# Recognition of a bacterial archease by an antibody Fv

The starting design is an antibody Fv set against a bacterial archease, with its light chain making the broader contact. The target sequence may represent only one domain of the protein.

Target: MYRFLEHTADFKIQVIADSLEDLFKESVLALNEFLNPTLGGKTKEEEITLTSENLELLYIDFLSQILTKVYIEKMIFEAVDIKLDLEKNFLTAKLKGIEFKKITKDIKAVTYHQIKIENINGKYLGEFIIDV

Starting design: VH: QVQLQQSDAELVKPGASVKISCKASGYTLTALGAHWVKQKPEQGLEWIGYIDIDDGETKYNEKFKGKATLTADKSSSTAYMQLNSLTSEDSAVYFCKMFMQVYWGQGTTLTVSS VL: DIVMTQSQKFMSTSLGNRVSVTCKASQNVAFRLAWFQQKPGQSPKTLIYSTSHRLSGVPDRFTGSGSGTDFTLTINNVQSEDLAEYFCQQKFSYPLTFGGGTKLEIK

Folding the sequences together gives this model.
Amino acid sequence: MYRFLEHTADFKIQVIADSLEDLFKESVLALNEFLNPTLGGKTKEEEITLTSENLELLYIDFLSQILTKVYIEKMIFEAVDIKLDLEKNFLTAKLKGIEFKKITKDIKAVTYHQIKIENINGKYLGEFIIDV
Amino acid sequence: QVQLQQSDAELVKPGASVKISCKASGYTLTALGAHWVKQKPEQGLEWIGYIDIDDGETKYNEKFKGKATLTADKSSSTAYMQLNSLTSEDSAVYFCKMFMQVYWGQGTTLTVSS
Amino acid sequence: DIVMTQSQKFMSTSLGNRVSVTCKASQNVAFRLAWFQQKPGQSPKTLIYSTSHRLSGVPDRFTGSGSGTDFTLTINNVQSEDLAEYFCQQKFSYPLTFGGGTKLEIK
């Protein structure tokens, strides 16, 4: 589950999930909901890998890479499988993409400002800000 | 937790109009879209339309153009659906759906009775 | 408009069995397919989106599969609380159409 919270300059997105993998997957869906695309065209599957200095940076780096792919490839993506290695801060994700004809709202960046991942009562909360 | 609270059940006469509300509680949800769905007893679900609460942009199922008008109040995180020129065919439960695929409102029963 | 067809309107099974609910789209909807559960007198509840991604809190006995035009919701080890109607919905193009529903009866 995720939701948008009002913020003074941009939008803050909060996602709550049962696992870290689901947190990452559902955060991608939040980006897609904001973009609100008109779909059409080819699909593809691909795999990405990345590493970062810590879990919170891995989270934002992942979302930023997805956003970059959206604009470069003219596709929206959904993460169908995510594997995390928390000792190495390493991620592998399988993605499914669909070409879009247009998007309704732009996202300029997923920012590193005020990123947060917390475990609350056995669930994971993730928060991040998008610059629009 | 986010909750979607819809307005109470309505009993109205043919030819009237009704305005159903759907409010997200606990925060301001200015970036969310609201989807509206119709369900008649013993029948399936019909997608009515969508409104972007932030900028007011709408999409309608062609079947419901002229019947339904979607509006939103950004400051109260409330979406509205007005149904016009009511007939018995409009008697149904109407659901709002916000916050992606996850949250459904509790439904608003509309009964149009002569 | 994309027509979503659930050919089985009613299904009956016993506790512990495996049941499959099918959904067919009139044209390619890629992986943009969701499944909902609606218990009597309740609002629909989202089970699965993107064909196979189970939402948090949904039991792992629910699985989704398929692509393109043919989709399946599988319920393993059916429990008494699974008595409900199941709907598919495509999220590929507007209008976002639903299947006609499949009512699952237990025993």

Binder residues carry the prefix H: (heavy chain) or L: (light chain), target residues have none, and numbering is sequential along each chain. All structures here are computed, so every effect on binding is a prediction, not a measurement.

In CDR-L1, L:F31 lies on a strand surface formed by E78, K96, G97 and I98, while L:R32 rests on L39 and forms a salt bridge with E78. L:F92 in CDR-L3 covers L39 and I98. CDR-L2 and the adjoining framework reach the helical residues K25, E26 and L29 and the loop residue D18. On the heavy chain, H:A31 meets F11 and F34, and H:D52 and H:D54 pair with K105.

Each trial is compared with the parent, the best design up to that point.

## Trial 1: L:R32F

With L:R32F, predicted affinity decreases sharply. The parent's arginine lays its flexible chain against L39 and offers its charge to E78. Phenylalanine is neutral, broad and rigid, and the variant has no reliable pose. The ring may fit this space poorly, although the trial cannot separate shape from charge.

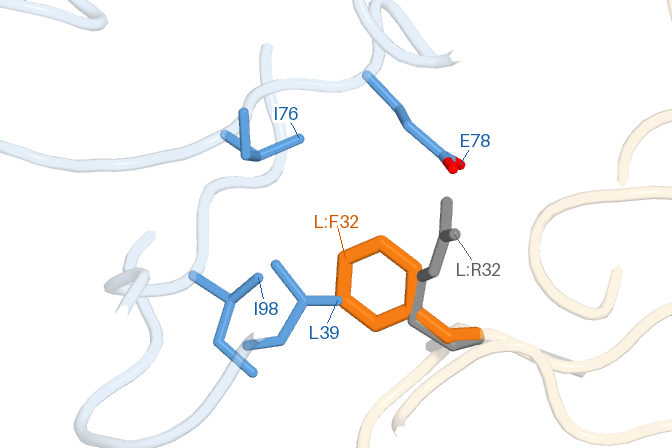
L:R32F beside target L39, I76, E78 and I98, with the old side chain gray, the new one orange and target residues blue. Here and below, any dashes link polar atoms that lie close in one sampled model; some don't hold up in repeat predictions, and the text doesn't count them.

## Trial 2: H:L29F + H:M100L

H:L29F + H:M100L scores about level with the parent. In CDR-H1, the phenylalanine reaches I13, where leucine had no lasting contact. In CDR-H3, methionine lay against E33, which the shorter leucine only grazes. A small gain and a small loss may cancel, or neither may matter. The pair is not kept.

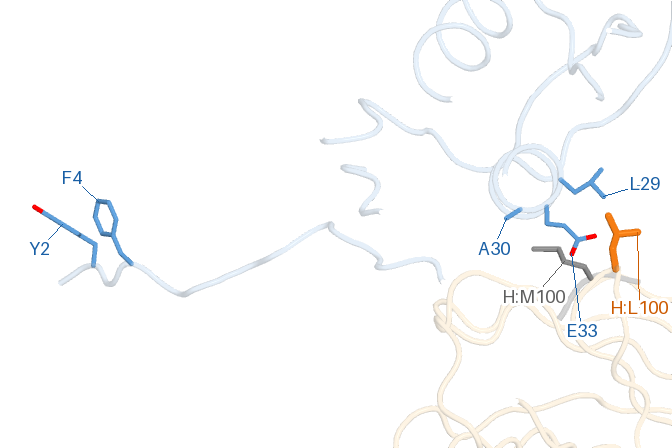
H:M100L with target Y2, F4, L29, A30 and E33.

## Trial 3: H:M100G + L:R32F

H:M100G + L:R32F scores far below the parent. Glycine removes the side chain that met E33, phenylalanine again displaces the arginine by L39 and E78, and no dependable pose emerges. L:R32F did as much alone, so the effect of the glycine is unknown.

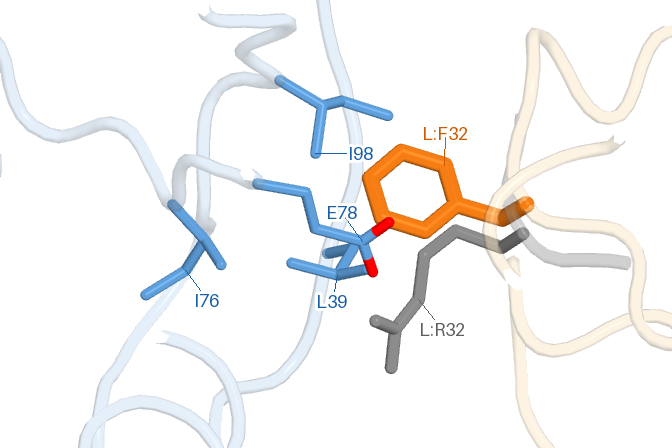
L:R32F among target L39, I76, E78 and I98.

## Trial 4: H:F99N + L:F92Y

Predicted affinity increases with H:F99N + L:F92Y. In CDR-H3, a phenylalanine that only brushed Q14 becomes a small polar asparagine lying against E33. In CDR-L3, tyrosine keeps a ring on L39, though the contact with I98 lapses. The pose shifts, and H:L32 takes over from H:A31 on F11 and F34.

The Fv may simply be better seated, but neither substitution can be credited alone. Both pass into the new parent.

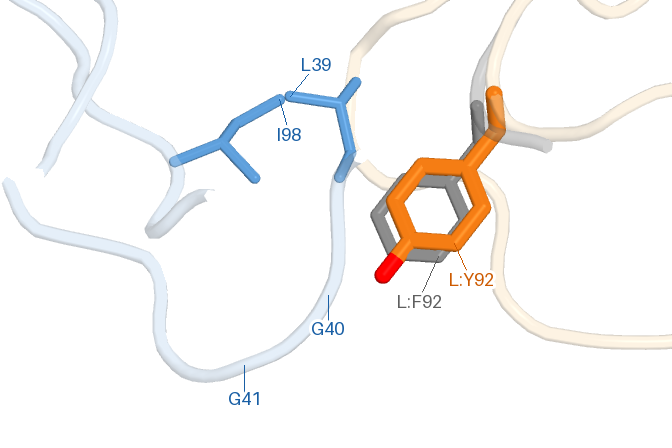
L:F92Y with target L39, G40, G41 and I98.

## Trial 5: L:Y94R

L:Y94R scores below the parent and is set aside. The CDR-L3 tyrosine hydrogen-bonds to the loop residue N36, whereas arginine merely skims N36 and T38. L:F31 also loses touch with G97. A rigid ring probably presents its polar group to N36 more reliably than a long, mobile chain does.

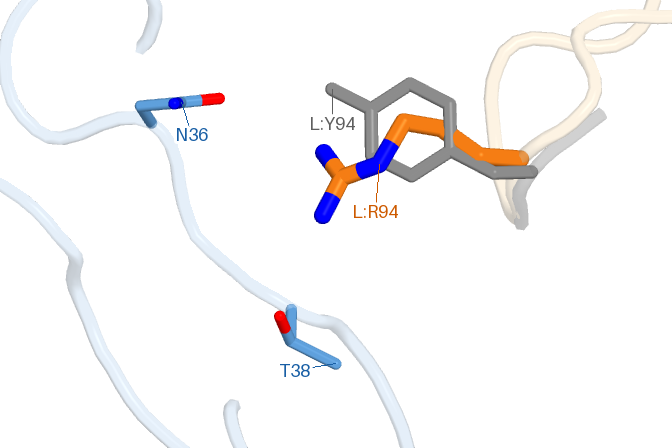
L:Y94R near target N36 and T38.

## Trial 6: L:S50W + L:H53Q

For the CDR-L2 pair L:S50W + L:H53Q, predicted affinity decreases. Tryptophan spreads over I76, F77 and E78 at the expense of the serine's hydrogen bond to E78. The parent's histidine touches K25 and hydrogen-bonds to E26; glutamine turns instead to E78 and V80, bonding to the V80 backbone.

Nearby, L:F31 gains T43 but loses E78, and L:A30 leaves I98. The large indole may crowd CDR-L1, though its effect is not isolated. The parent stands.

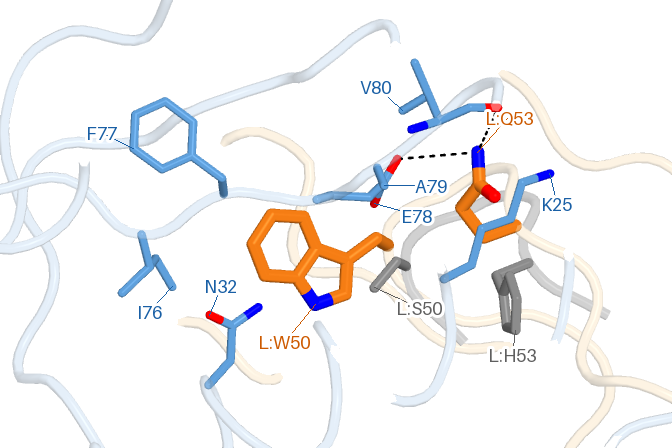
L:S50W + L:H53Q with target K25, I76, F77, E78, A79 and V80.

## Trial 7: H:T28I + L:A30D

H:T28I + L:A30D scores well below the parent, a large drop that leaves no credible pose. In CDR-H1, the threonine had only a glancing contact with Q14, while the CDR-L1 alanine sat against I98. Placing a carboxylate by that hydrophobic side chain is the likelier cause, but the isoleucine cannot be cleared.

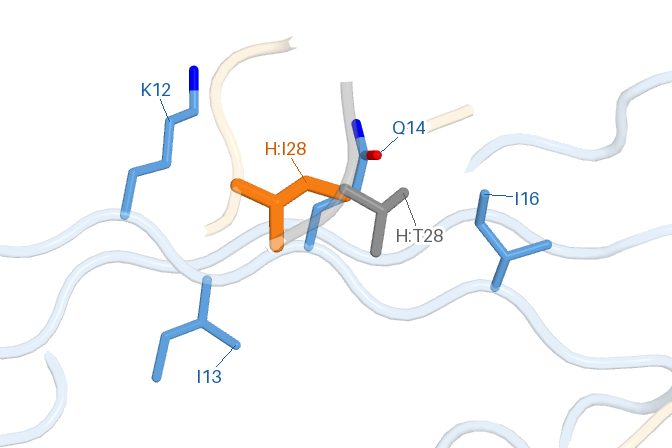
H:T28I with target K12, I13, Q14 and I16.

## Trial 8: H:D54W

H:D54W leaves predicted affinity essentially unchanged. Like the aspartate, tryptophan lies against F11, but it cannot form the salt bridge with K105. Neighbouring H:D55 takes up that bridge, which suggests that the acidic residues of CDR-H2 can cover for one another. H:L32 meanwhile leaves F11. The larger side chain brings no net benefit and is not adopted.

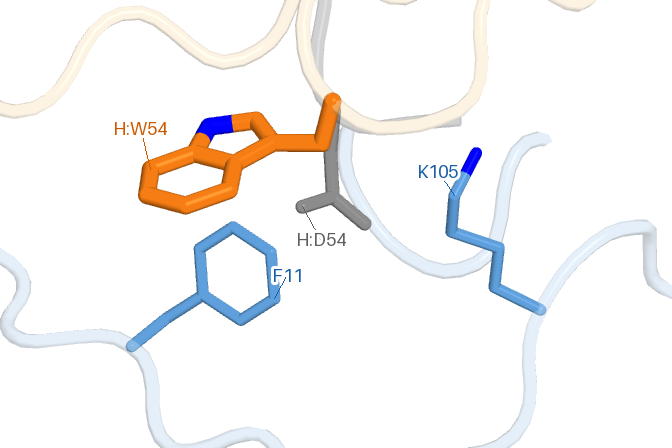
H:D54W with target F11 and K105.

## Trial 9: L:F31P

A steep decrease in predicted affinity follows L:F31P. The phenylalanine covers E78, K96, G97 and I98, where the lack of a side chain on G97 plausibly lets a flat ring lie close to the strand. Proline cannot span that surface and also constrains the CDR-L1 backbone. The variant finds no convincing pose.

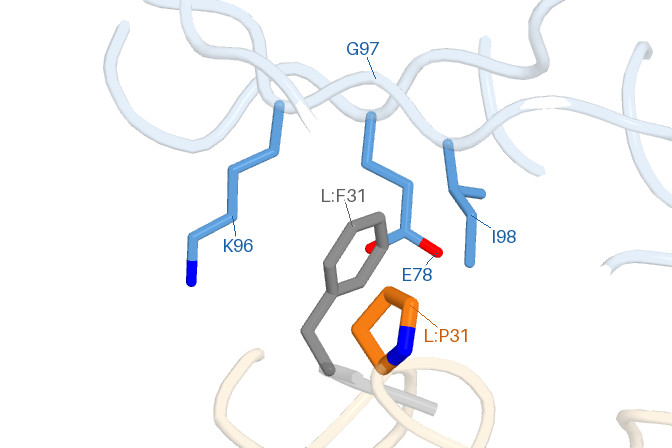
L:F31P against target E78, K96, G97 and I98.

## Trial 10: L:S56K + L:Y92L

L:S56K + L:Y92L scores below the parent. The CDR-L2 serine hydrogen-bonds to D18 and K123, while lysine only leans on D18 and S19, forming no salt bridge despite the nearby acid. Leucine preserves the tyrosine's contact with L39. The pose moves, taking H:L32 off F11 and F34.

The lost hydrogen bonds, the lost ring or both could be responsible. Neither substitution is retained.

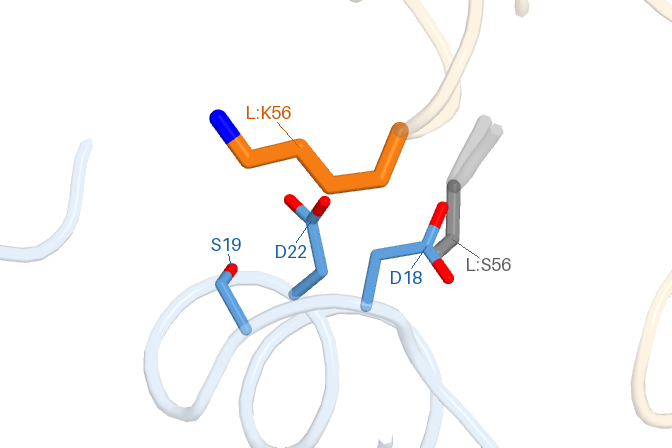
L:S56K near target D18, S19 and D22, with the old binder laid onto the new pose.

## Trial 11: H:Y50F

H:Y50F scores on a par with the parent, which stays in place. This CDR-H2 tyrosine hydrogen-bonded to N36 in the starting design but hardly reaches it in the parent. Phenylalanine makes no persistent target contact, so the hydroxyl appears dispensable in this pose.

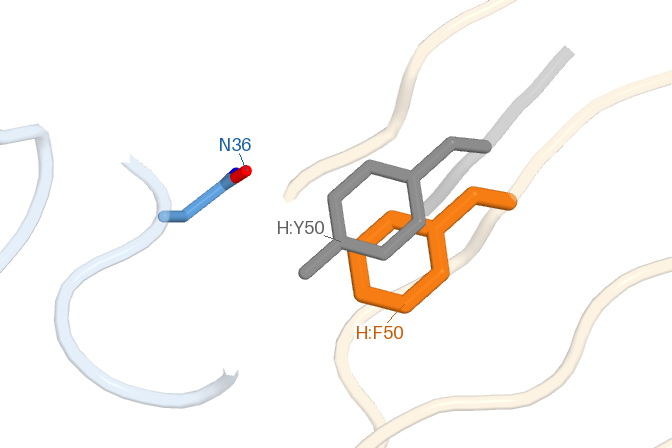
H:Y50F near target N36.

## Trial 12: L:F31W

L:F31W scores above the parent. Tryptophan retains the contacts with E78, K96, G97 and I98, extends to T43 and adds a hydrogen bond to E78. Elsewhere, L:A30 leaves I98, and the K105 salt bridge passes from H:D54 to H:D55.

The indole seems to suit this site because it combines a wider flat face with an NH donor. This substitution, tested alone, is carried forward.

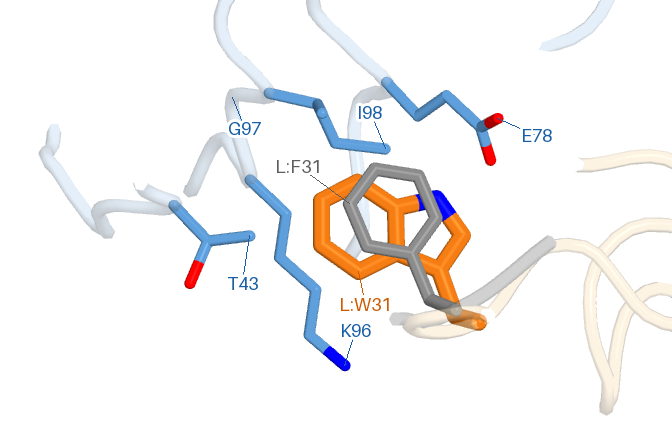
L:F31W against target T43, E78, K96, G97 and I98.

## Trial 13: L:R32V + L:H53N

Predicted affinity increases on making L:R32V + L:H53N, and the variant becomes the parent. Valine keeps the contact with L39 and gives up the salt bridge to E78. Asparagine abandons the histidine's contacts with D22 and E26 and hydrogen-bonds to the A79 backbone. As the pose shifts, L:S50 forms a backbone hydrogen bond with K96, L:S56 meets A17 and H:D54 regains K105, while H:N99 loses a hydrogen bond to E33.

Smaller side chains may let the light chain settle against the strands, though their separate shares are unknown. The salt bridge is evidently dispensable here, which points to ring shape as the problem with L:R32F.

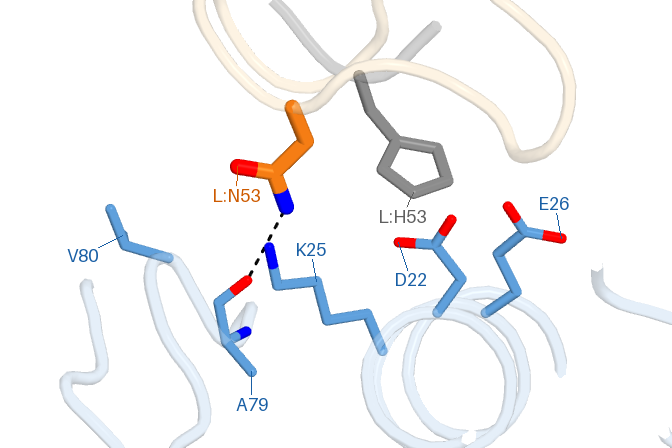
L:H53N with target D22, K25, E26, A79 and V80.

## Trial 14: L:W31P + L:Y94N

L:W31P + L:Y94N scores far below the parent, with no trustworthy pose. Proline removes the ring over E78, K96, G97 and I98, and asparagine replaces the tyrosine bonded to N36. The earlier result for proline at L:31 could account for the whole drop, so the asparagine cannot be judged.

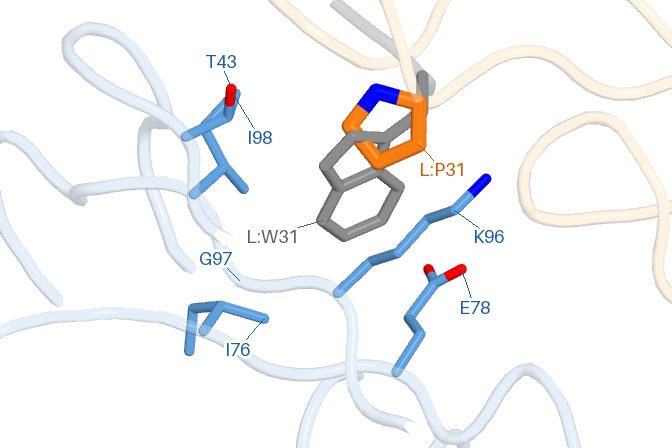
L:W31P with target T43, I76, E78, K96, G97 and I98.

## The resulting design

The best design comes from trial 13 and carries H:F99N + L:F31W + L:R32V + L:H53N + L:F92Y. It scores far above the start, and its interface is predicted with confidence.

Final design: VH: QVQLQQSDAELVKPGASVKISCKASGYTLTALGAHWVKQKPEQGLEWIGYIDIDDGETKYNEKFKGKATLTADKSSSTAYMQLNSLTSEDSAVYFCKMNMQVYWGQGTTLTVSS VL: DIVMTQSQKFMSTSLGNRVSVTCKASQNVAWVLAWFQQKPGQSPKTLIYSTSNRLSGVPDRFTGSGSGTDFTLTINNVQSEDLAEYFCQQKYSYPLTFGGGTKLEIK

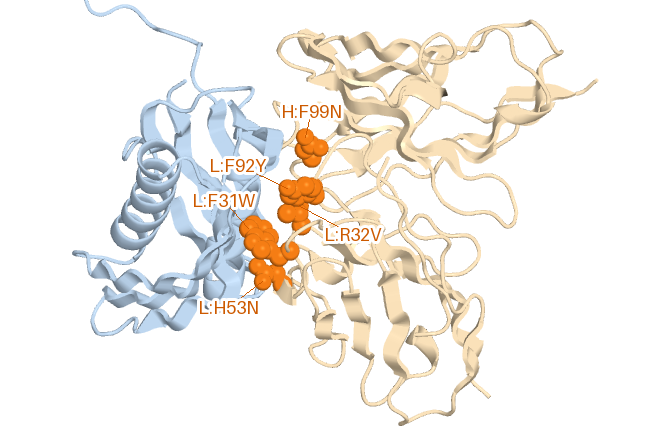
The final complex, with the target pale blue, the binder pale orange and side chains that differ from the start as orange spheres.

## What the target wants

The predictions favor a broad aromatic side chain at L:31, lying over E78, K96, G97 and I98, with tryptophan the best of those tried. Beside it, compact L:V32 meets L39 and L:Y92 covers L39 and I98, though both were selected alongside other substitutions.

Around this core, the models favor modest polar side chains in CDR-L2: L:S50 by E78 and K96, L:N53 at the A79 backbone, and L:S56 by D18 and E26. Tyrosine at L:94 supplies a hydrogen bond to N36. H:D52, H:D54 and H:D55 pair with K105, although the charge at H:54 is individually expendable, as is the hydroxyl of H:Y50.

The predictions argue against proline at L:31, phenylalanine at L:32 and arginine at L:94. On weaker evidence from paired substitutions, they also discourage an acid at L:30, bulk at L:50, and lysine at L:56 together with leucine at L:92.